# Fitting an antibody to a mixed surface of strands and loops

How does an antibody grip a surface where small hydrophobic side chains sit among hydroxyls, exposed backbone and charges of both signs? Burying a polar group costs it its water, so the binder has to offer a partner in return. That is the problem posed by our target, a Planctomycetota protein containing a gamma-butyrobetaine hydroxylase-like N-terminal domain. All structures and binding outcomes here come from computation, not measurement.

Target sequence: MNTNTPKVITKSDPARISIAWADGQSSSYSAAELRRICPCAHCVDELTGRKLLDPKTVPQDLLHRQVRLVGRYALRIEFSDGHQTGLYQFDFLRSHAPVDSAPTSGGTSQDQ

Starting antibody Fv: VH: QVQLVQSGAEVKKPGASVKVSCKASGYTFTDNTIHWVRQAPGQGLEYMGWILVSSSITNYAQKFQGRVTMTRDTSISTVYMEVRRLRSDDTAVYYCATHHFFVYVWGQGTLVTVSS VL: DIVMTQSPSSLSASVGDRVTITCRASQNIDDDLHWYQHEPGKAPKLLIYAASFRGGGVTSRFSGSGSGTDFTLTISTLQPEDFATYYCLQPDPYSRTFGGGTKVDIK

Modelled complex:
């Protein structure tokens, strides 16, 4: 069963996107981190998987400009550097979550 | 515990400036954005803008462009918000706020009174 | 900018009443909407984030619903400490806007 369904997506911090998942876990990503792992064909060779983007070219203070839900399976993110071609599937986001990204305990999870 | 502590109340004359401080603790100061909101007597909450602490990038609401400046001093984990050319309708309680994942923290508020 | 239209602007209610407050966005904001409770002289308190999720320590008599453009805050059984002003907030950092507020007064 796929537990990578987002319950909450917050984008109110211009430098971060945070996701609370249906299984009660949470992930938080900086815009710069997301830009460095962009899965689009400009950033990753689709045949070999080789990273085409040099992550050193992504500034630490990068911002997201627009974050849009695509169907029920992904986010499209436009960044302050003008890059907007990445489609971030929720499975991809979950598997690339920083290890220490989320304060999941202490009462901020949903009440169902 | 994430905590924001603001400077004390101020009384100013029209035309002066005021600079309110907001000191953060309980998290890595440079990880977040600090937002400013005010409430004039008898009015609703009014969003003023934000500063990205790591780089000093700012975004000001249109009403405040040209009159508001936000700065920070990372050595003391403090953000400043300055309003210039004060008018009597700038009398308000001014709040700083930050988001820490899904936890939202506000300062205690700073009353600024502008009167002749 | 995204305009948030909140209604009613005020209401009178008694302890024990069910109270419903609405907020309408001028464009689709998905579920990216927060509800705040504010008493004069205190900092605003987050009640609901992302349209329907309670903030830490918020009692279950507060609930939020809606998505897209139409959102509702419900207080199921009004208590004495709930007499306050309630605001919706659209938290997009480039067009961050509050609703006009709903003052809930004792009847």
């Amino acid at each position: 069963m796929n537990t990578n369904t987002p319950k909450v997506i917050t984008k109110s911090d211009p430098a971060r996107i945070s996701i609370a998942w249906a299984d009660g876990q949470s992930s938080s990503y900086s815009a710069a981190e997301l830009r460095r792992i962009c899965p689009c064909a400009h950033c990753v060779d689709e045949l070999t998987g080789r990273k085409l983007l040099d992550p050193k070219t992504v500034p630490q203070d990068l911002l997201h400009r627009q974050v849009r839900l695509v169907g029920r399976y992904a986010l499209r993110i436009e960044f302050s550097d003008g890059h907007q071609t990445g489609l971030y599937q929720f499975d991809f986001l979950r598997s690339h979550a920083p290890v220490d990204s989320a304060p999941t305990s202490g009462g901020t999870s949903q009440d169902q | 515990q994430v905590q924001l502590v603001q400077s004390g109340a101020e009384v100013k004359k029209p035309g002066a400036s005021v600079k309110v401080s907001c000191k953060a603790s309980g998290y890595t100061f440079t990880d977040n954005t600090i937002h400013w909101v005010r409430q004039a007597p008898g009015q609703g909450l009014e969003y003023m803008g934000w500063i990205l602490v790591s780089s000093s990038i700012t975004n000001y609401a249109q009403k405040f462009q040209g009159r508001v400046t936000m700065t920070r001093d990372t050595s003391i984990s403090t953000v400043y918000m300055e309003v210039r050319r004060l008018r009597s309708d700038d009398t308000a309680v001014y709040y700083c706020a930050t988001h820490h994942f899904f936890v939202y923290v506000w300062g205690q508020g700073t009353l600024v009174t502008v009167s002749s | 900018d995204i305009v948030m239209t909140q209604s009613p602007s005020s209401l009178s209610a008694s302890v024990g009443d069910r109270v419903t407050i609405t907020c309408r966005a001028s464009q689709n904001i998905d579920d990216d909407l927060h509800w705040y409770q504010h008493e004069p002289g205190k900092a605003p308190k987050l009640l609901i984030y992302a349209a329907s999720f309670r903030g830490g320590g918020v009692t279950s008599r507060f609930s939020g619903s809606g998505s897209g453009t139409d959102f509702t805050l419900t207080i199921s059984t009004l208590q004495p400490e709930d007499f306050a002003t309630y605001y919706c907030l659209q938290p997009d950092p480039y067009s961050r806007t509050f609703g006009g507020g709903t003052k809930v007064d004792i009847k």

H: and L: mark the antibody's heavy and light chains, and unprefixed residues belong to the target. Numbering is sequential along each chain. Each trial modifies the current lead, initially the starting design, and is compared with it.

## Trial 1: tyrosine in place of H:Thr33, histidine in place of H:Ser54, tyrosine in place of L:Gly56, serine in place of L:Pro93

H:Thr33, in CDR-H1, hydrogen-bonds to Asp13 and rests against Pro14. L:Pro93, in CDR-L3, touches Ser12 and Pro14, while the other two hardly reach the target.

The set is predicted to impair binding sharply, leaving no reliable pose. A bulky ring may not fit where threonine meets Asp13.

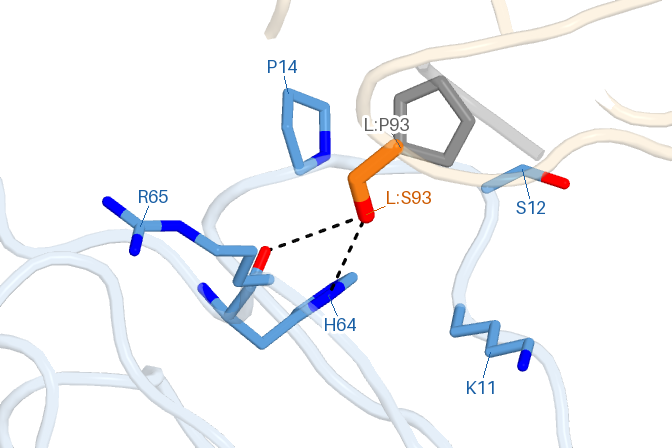
Serine in place of L:Pro93 near Ser12 and Pro14, with the old side chain gray, the new one orange and target residues blue. The close-ups each come from a single predicted structure, whose polar contacts are dashed; the text counts only contacts that most of the models share.

## Trial 2: alanine in place of H:Thr33, threonine in place of H:Phe101, alanine in place of L:Pro91

Alongside H:Thr33's bond to Asp13, H:Phe101 in CDR-H3 lies against Ser28 and Pro103, and L:Pro91 meets Ser12.

This combination is predicted to impair binding, and its placement is uncertain. Alanine lacks threonine's hydroxyl, one possible cost among three changes.

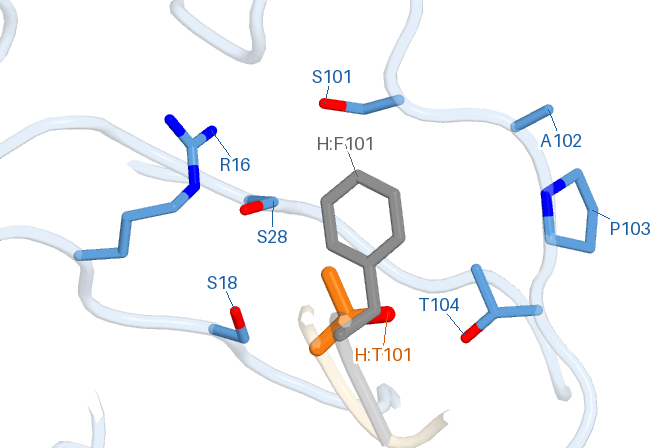
Threonine in place of H:Phe101, near Ser28 and Pro103.

## Trial 3: leucine in place of H:His99, histidine in place of L:Phe53, leucine in place of L:Arg54

H:His99 hydrogen-bonds to Ser12. In CDR-L2, L:Phe53 covers Lys7 and Val8, and L:Arg54 grazes Thr108.

Predicted binding is greatly impaired, with no dependable pose. Ser12 may miss its polar partner, and Val8 its hydrophobic one.

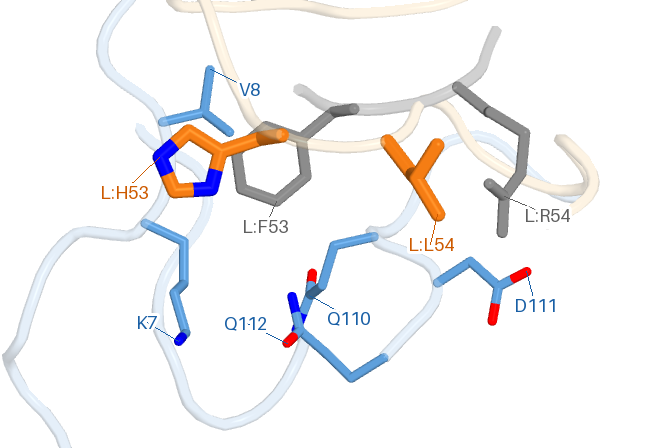
Histidine in place of L:Phe53 and leucine in place of L:Arg54, overlaid on the earlier pose near Lys7, Val8 and Gln110.

## Trial 4: tyrosine in place of H:Asn32, glutamate in place of L:Asp30

These residues, in the first CDR of each chain, only brush Asp13 and Leu69, respectively.

The pair is predicted to improve binding and becomes the current lead. H:Tyr32 lies against Arg16, and L:Glu30 forms a salt bridge with Lys11. H:Thr33 adds a backbone bond to Asp13, though L:Ala50 leaves Val8. An aromatic face suits arginine, and glutamate's extra carbon probably brings its charge within reach of the lysine.

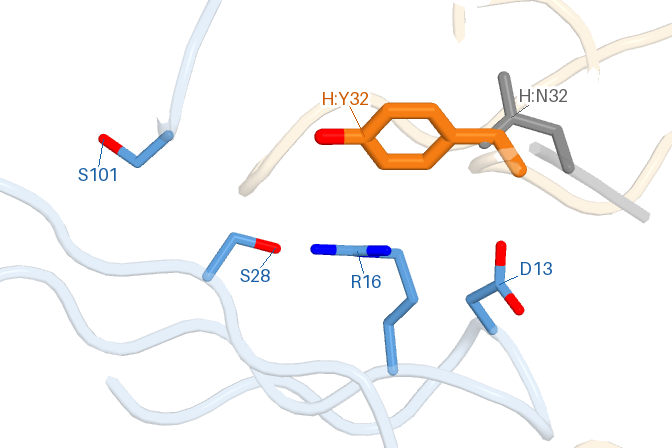
Tyrosine in place of H:Asn32, near Asp13 and Arg16.

## Trial 5: isoleucine in place of H:Thr33, tyrosine in place of H:Trp50, serine in place of H:His100

H:Thr33 holds Asp13 and shares Pro14 with H:Trp50 of CDR-H2. H:His100 has no consistent contact.

The replacements are predicted to impair binding severely, and no trustworthy pose emerges. Losing a hydroxyl and shrinking a ring may loosen the hold on this target loop.

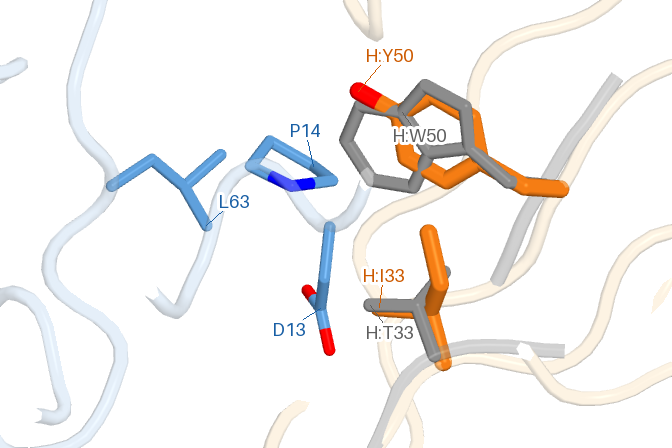
Isoleucine in place of H:Thr33 and tyrosine in place of H:Trp50, near Asp13 and Pro14.

## Trial 6: leucine in place of H:His35, lysine in place of H:Trp50

H:His35 skims Ser12, while H:Trp50 presses on Pro14.

The prediction is heavily impaired binding and an unresolved pose. Proline sits well against broad aromatic surfaces, which flexible, charged lysine probably cannot imitate.

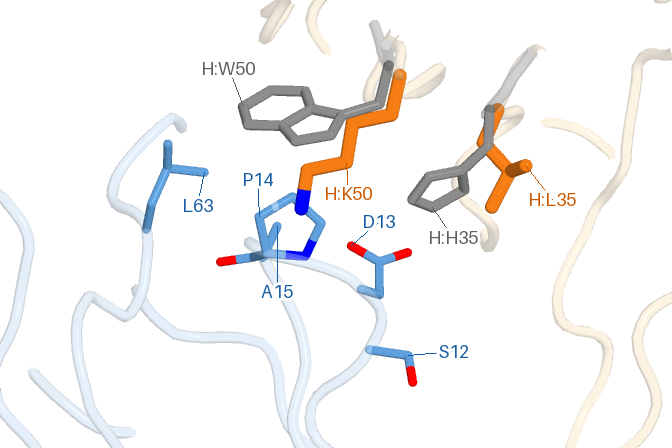
Lysine in place of H:Trp50 and leucine in place of H:His35, overlaid on the earlier pose near Ser12 and Pro14.

## Trial 7: asparagine in place of H:Ser55, glycine in place of L:Glu30, leucine in place of L:Tyr94

H:Ser55 touches Asp61, and L:Glu30 pairs with Lys11. L:Tyr94 bonds to the His64 backbone and leans on Arg65.

Together they are predicted to impair binding strongly, with no settled pose. Removing both a carboxylate and a tyrosine hydroxyl is a plausible cause.

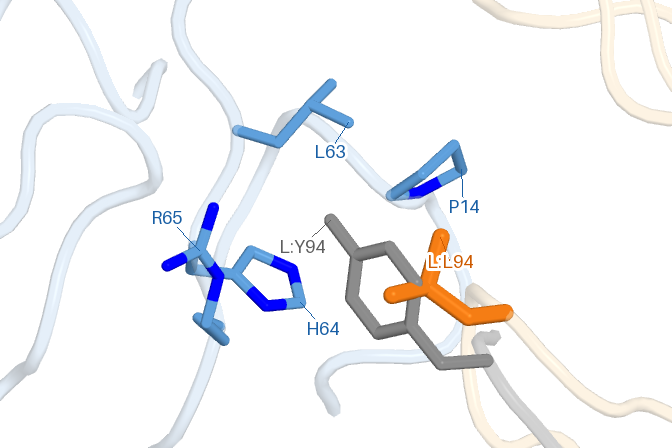
Leucine in place of L:Tyr94, near His64 and Arg65.

## Trial 8: serine in place of H:Asp31, alanine in place of H:Thr33

The H:Asp31 backbone bonds to Arg16. H:Thr33 engages Asp13 through both backbone and side chain.

The pair is predicted to impair binding. H:Ala33 keeps its backbone bond and Pro14 contact but loses the side-chain bond. H:Ser31 scarcely reaches Arg16, and the L:Glu30 salt bridge disappears. These lost polar links likely add up.

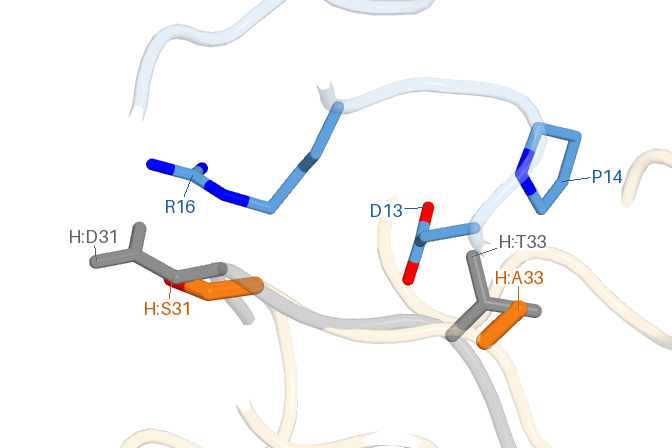
Alanine in place of H:Thr33 and serine in place of H:Asp31, near Asp13, Pro14 and Arg16.

## Trial 9: asparagine in place of H:His99, leucine in place of H:His100, histidine in place of L:Pro91

H:His99 rests on Thr10 and Ser12, H:His100 has no lasting partner, and L:Pro91 just reaches Ser12.

Binding is predicted to be far weaker, and the pose is unreliable. Moving a ring from one chain to the other may spoil the fit around Ser12.

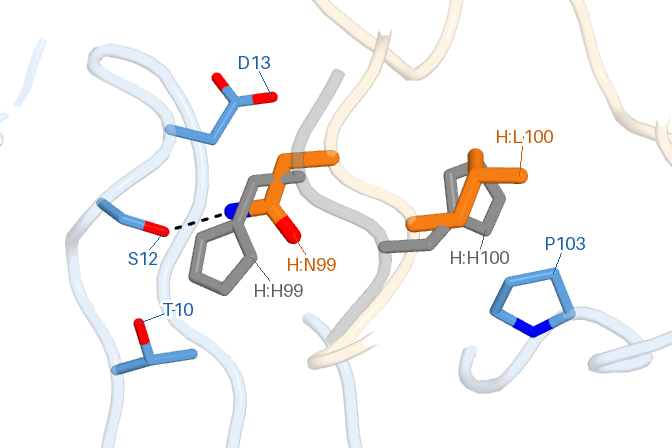
Asparagine in place of H:His99 and leucine in place of H:His100, near Thr10 and Ser12.

## Trial 10: arginine in place of H:Ile57, glutamate in place of L:Asp32, glycine in place of both L:Pro91 and L:Pro93

H:Ile57 contacts Asp61, and L:Pro93 contacts Pro14. L:Asp32 and L:Pro91 only graze Lys11 and Ser12, respectively.

This set is predicted to improve binding and becomes the current lead. L:Glu32 hydrogen-bonds to Thr10, Ser12 and the Lys11 backbone. H:Arg57 bonds to the Asp61 backbone and, like H:Trp50, now meets Leu63. The longer side chains seem to reach unused polar partners. The glycines touch little but may let CDR-L3 adjust.

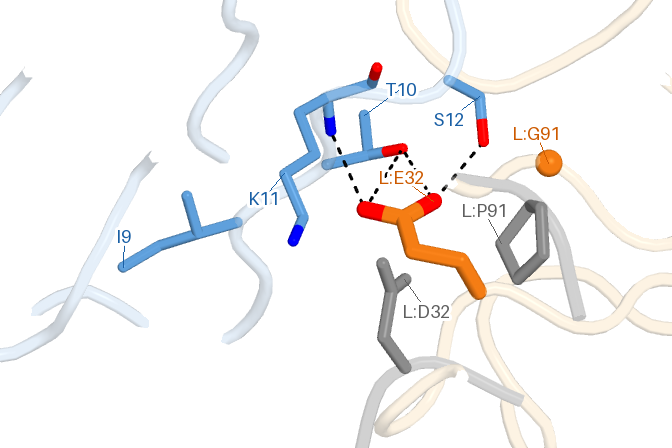
Glutamate in place of L:Asp32 and glycine in place of L:Pro91, near Thr10, Lys11 and Ser12.

## Trial 11: asparagine in place of H:Ser54, glycine in place of H:Phe101, lysine in place of L:Arg96

H:Ser54 brushes Gln60. H:Phe101 bonds to Ser18 through its backbone and spreads over Ser26 to Ser28, Ala102 and Thr104. L:Arg96 bonds to the Ser12 backbone.

The trio is predicted to improve binding substantially and takes over as the current lead. In a shifted pose, H:Asn54 bonds to the Gln60 backbone, H:Ser55 to Asp61, and the L:Asn28 backbone to Arg68. L:Lys96 keeps the Ser12 bond, while H:Gly101 makes almost no contact. Removing the ring may let the antibody settle differently, although no replacement can be credited alone.

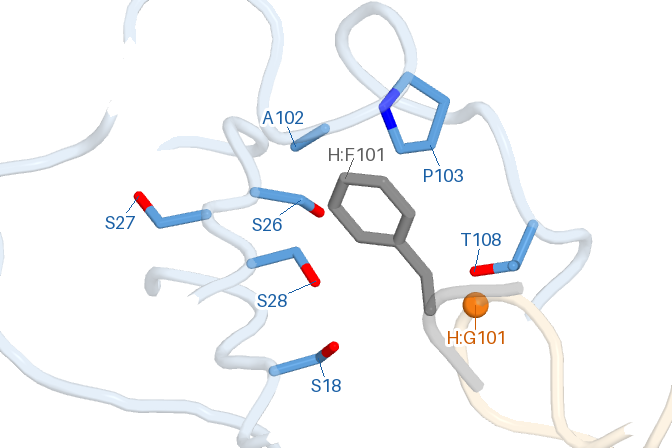
Glycine in place of H:Phe101, near Ser18, Ser26 and Ser28.

## Trial 12: threonine in place of H:Leu52, histidine in place of H:Tyr104, lysine in place of L:Arg54, glutamate in place of L:Asp92

H:Leu52 touches Ala15 and Asp61, H:Tyr104 meets Ser12, and L:Arg54 skims the target's tail. L:Asp92 forms salt bridges with Lys11 and Arg68.

The changes are predicted to impair binding. L:Glu92 keeps only Lys11, the smaller heavy-chain residues largely lose contact, and the H:Asn54 and H:Ser55 bonds vanish. Here the shorter acid seems better placed to serve both charges.

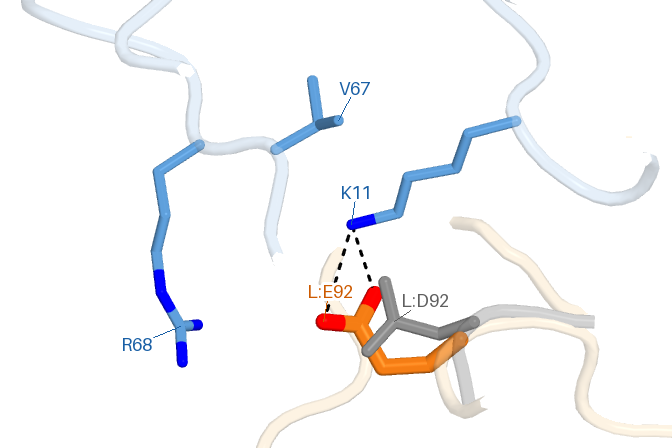
Glutamate in place of L:Asp92, near Lys11 and Arg68.

## Trial 13: phenylalanine in place of H:Ser55, lysine in place of H:Arg57, valine in place of H:Phe102, glutamine in place of L:Asn28

H:Ser55 and H:Arg57 bond to Asp61, and L:Asn28 to Arg68. H:Phe102 covers a strand patch including Val8, Thr10, Ser18, Ile19 and Ala20.

A large impairment of binding is predicted. H:Val102 reaches only Thr10, and the bonds from H:54, H:55 and L:28 are gone. H:Lys57 gains a salt bridge with Asp61, apparently too little to offset those losses.

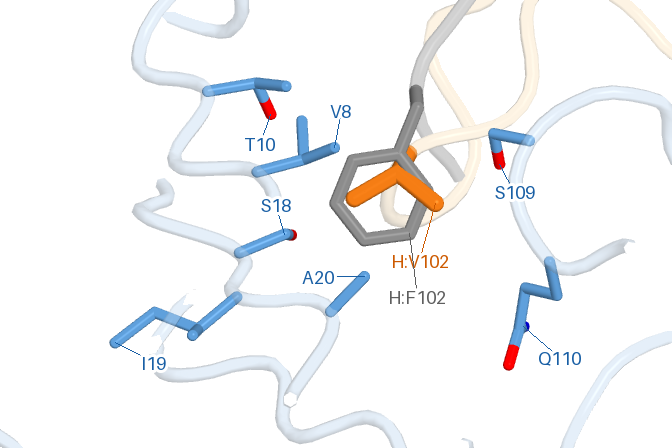
Valine in place of H:Phe102, near Val8, Thr10, Ile19 and Ala20.

## Trial 14: tyrosine in place of H:Asn54, arginine in place of L:Tyr94

H:Asn54 bonds to the Gln60 backbone, and L:Tyr94 lies along Leu63 and Arg65.

These are predicted to impair binding markedly. H:Tyr54 touches Gln60 without bonding. L:Arg94 keeps both neighbors but brings positive charge close to Arg65, so repulsion probably compounds the lost bond.

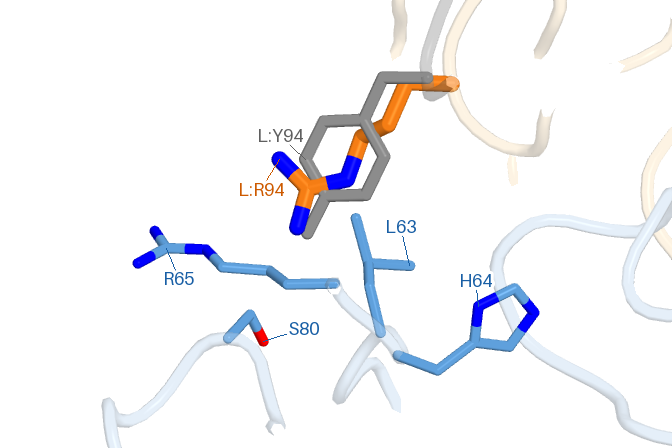
Arginine in place of L:Tyr94, near Leu63 and Arg65.

## Trial 15: isoleucine in place of H:Arg57, arginine in place of L:Lys96

Both replacements restore starting residues. H:Arg57 and L:Lys96 bond to the backbones of Asp61 and Ser12, respectively.

The reversal is predicted to impair binding considerably. The pose moves, and H:Ser55 and L:Asn28 lose their bonds. L:Arg96 still holds Ser12, which points toward H:Ile57, whose side chain cannot donate a hydrogen bond. Arginine's bulk at L:96 may also contribute.

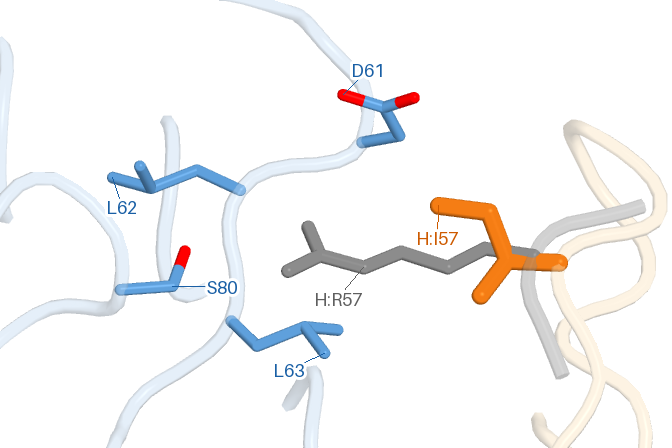
Isoleucine in place of H:Arg57, near Asp61 and Leu63.

## Trial 16: histidine in place of L:Glu32, tyrosine in place of L:Lys96

L:Glu32 hydrogen-bonds along Thr10, Lys11 and Ser12, and L:Lys96 holds the Ser12 backbone.

Modelled binding is badly impaired, and the pose shifts. L:Tyr96 preserves its bond, but L:His32 merely rests against Thr10 and Lys11. A carboxylate can accept several hydrogen bonds at once, and their loss is the likeliest cost.

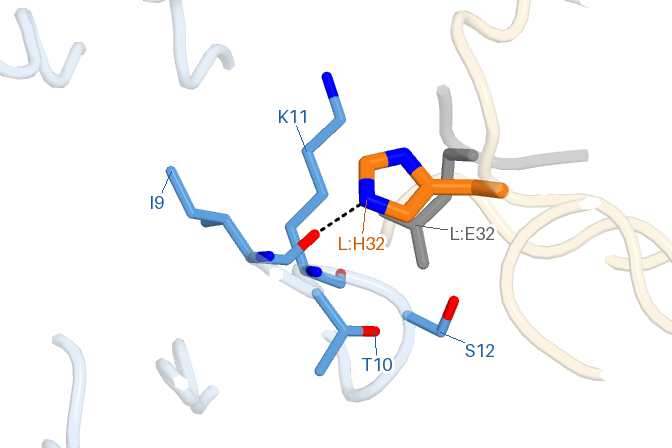
Histidine in place of L:Glu32, near Thr10, Lys11 and Ser12.

## Trial 17: lysine in place of H:His99, glutamate in place of L:Arg54

H:His99 sits against Thr10 and Ser12, while L:Arg54 grazes Gln110, Asp111 and Gln112.

The pair is predicted to impair binding drastically, with no credible pose. Like leucine and asparagine, lysine may fail to match histidine's flat, polar shape.

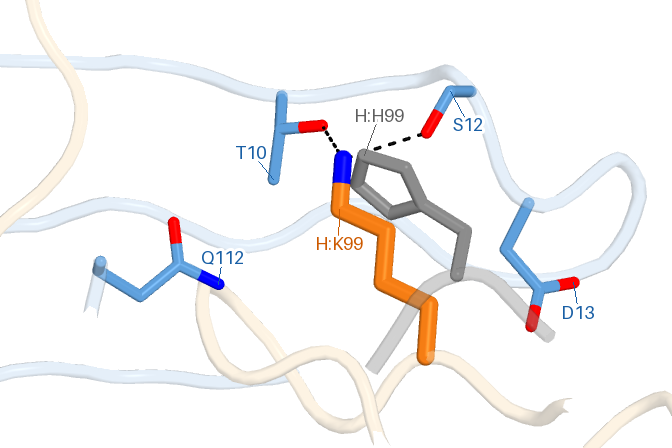
Lysine in place of H:His99, near Thr10 and Ser12.

## Trial 18: phenylalanine in place of H:Tyr32, tyrosine in place of L:Glu30, tryptophan in place of L:Tyr49, phenylalanine in place of L:Gly91

H:Tyr32 lies on Arg16, and L:Glu30 engages Lys11, Arg68 and the Leu69 backbone. Framework residue L:Tyr49 meets Val8 and Gln110, while L:Gly91 brushes Lys11 and Ser12.

The set is predicted to impair binding greatly. H:Phe32 and L:Trp49 keep Arg16 and Val8, but L:Tyr30 retains only its Arg68 contact. L:Phe91 presses on Ser12, perhaps crowding out the bond that L:Glu32 loses there. Aromatic bulk seems a poor trade for these polar links.

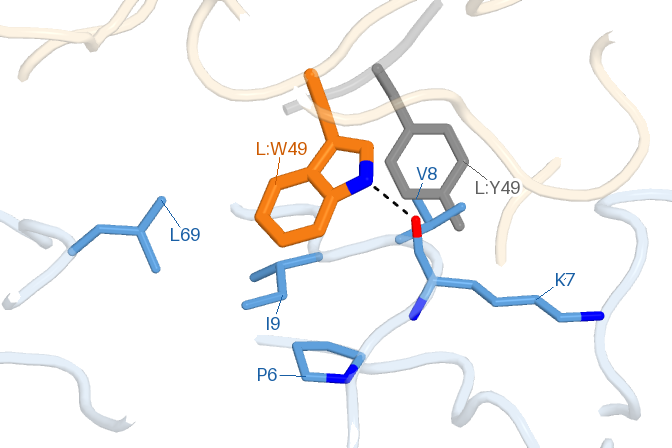
Tryptophan in place of L:Tyr49, near Lys7 and Val8, with the old binder overlaid on the new pose.

## What the predictions favor

The best design comes from trial 11 and also carries the replacements from trials 4 and 10. It has a confidently modelled interface and is predicted to bind far better than the start.

Final antibody Fv: VH: QVQLVQSGAEVKKPGASVKVSCKASGYTFTDYTIHWVRQAPGQGLEYMGWILVNSSRTNYAQKFQGRVTMTRDTSISTVYMEVRRLRSDDTAVYYCATHHGFVYVWGQGTLVTVSS VL: DIVMTQSPSSLSASVGDRVTITCRASQNIEDELHWYQHEPGKAPKLLIYAASFRGGGVTSRFSGSGSGTDFTLTISTLQPEDFATYYCLQGDGYSKTFGGGTKVDIK

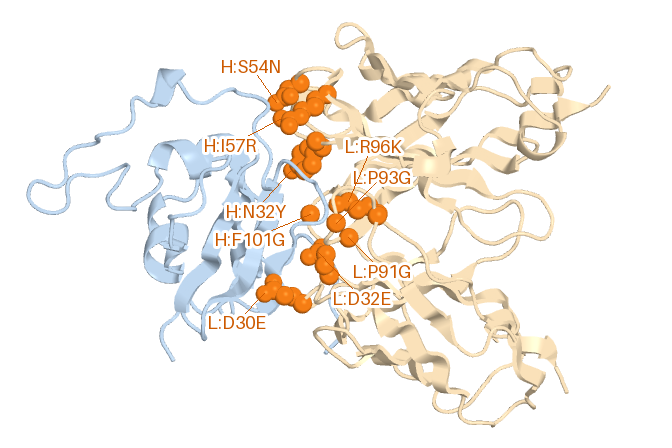
The final complex, with the target pale blue, the binder pale orange and side chains that differ from the start as orange spheres.

Every trial changes several residues, so these preferences are inferences. Around Thr10, Lys11, Ser12 and Arg68, the predictions favor acids of the right length: glutamate at L:30 and L:32, and aspartate at L:92. H:His99 and L:Lys96 complete the hold on Ser12.

Asp13 prefers a small hydroxyl partner at H:33, while Gln60 and Asp61 suit hydrogen-bond donors such as H:Asn54, H:Ser55 and H:Arg57. Aromatic rings belong at H:102 over the strand patch, L:49 and L:53 beside Val8, H:50 on Pro14, H:32 on Arg16 and L:94 along Arg65. Glycine at H:101, L:91 and L:93 accompanies the predicted gains, perhaps by leaving room.

The things to avoid are positive charge beside Arg65, crowding around Ser12, shrinking H:Phe102 or H:Trp50, and trading well-placed hydrogen bonds for bulk.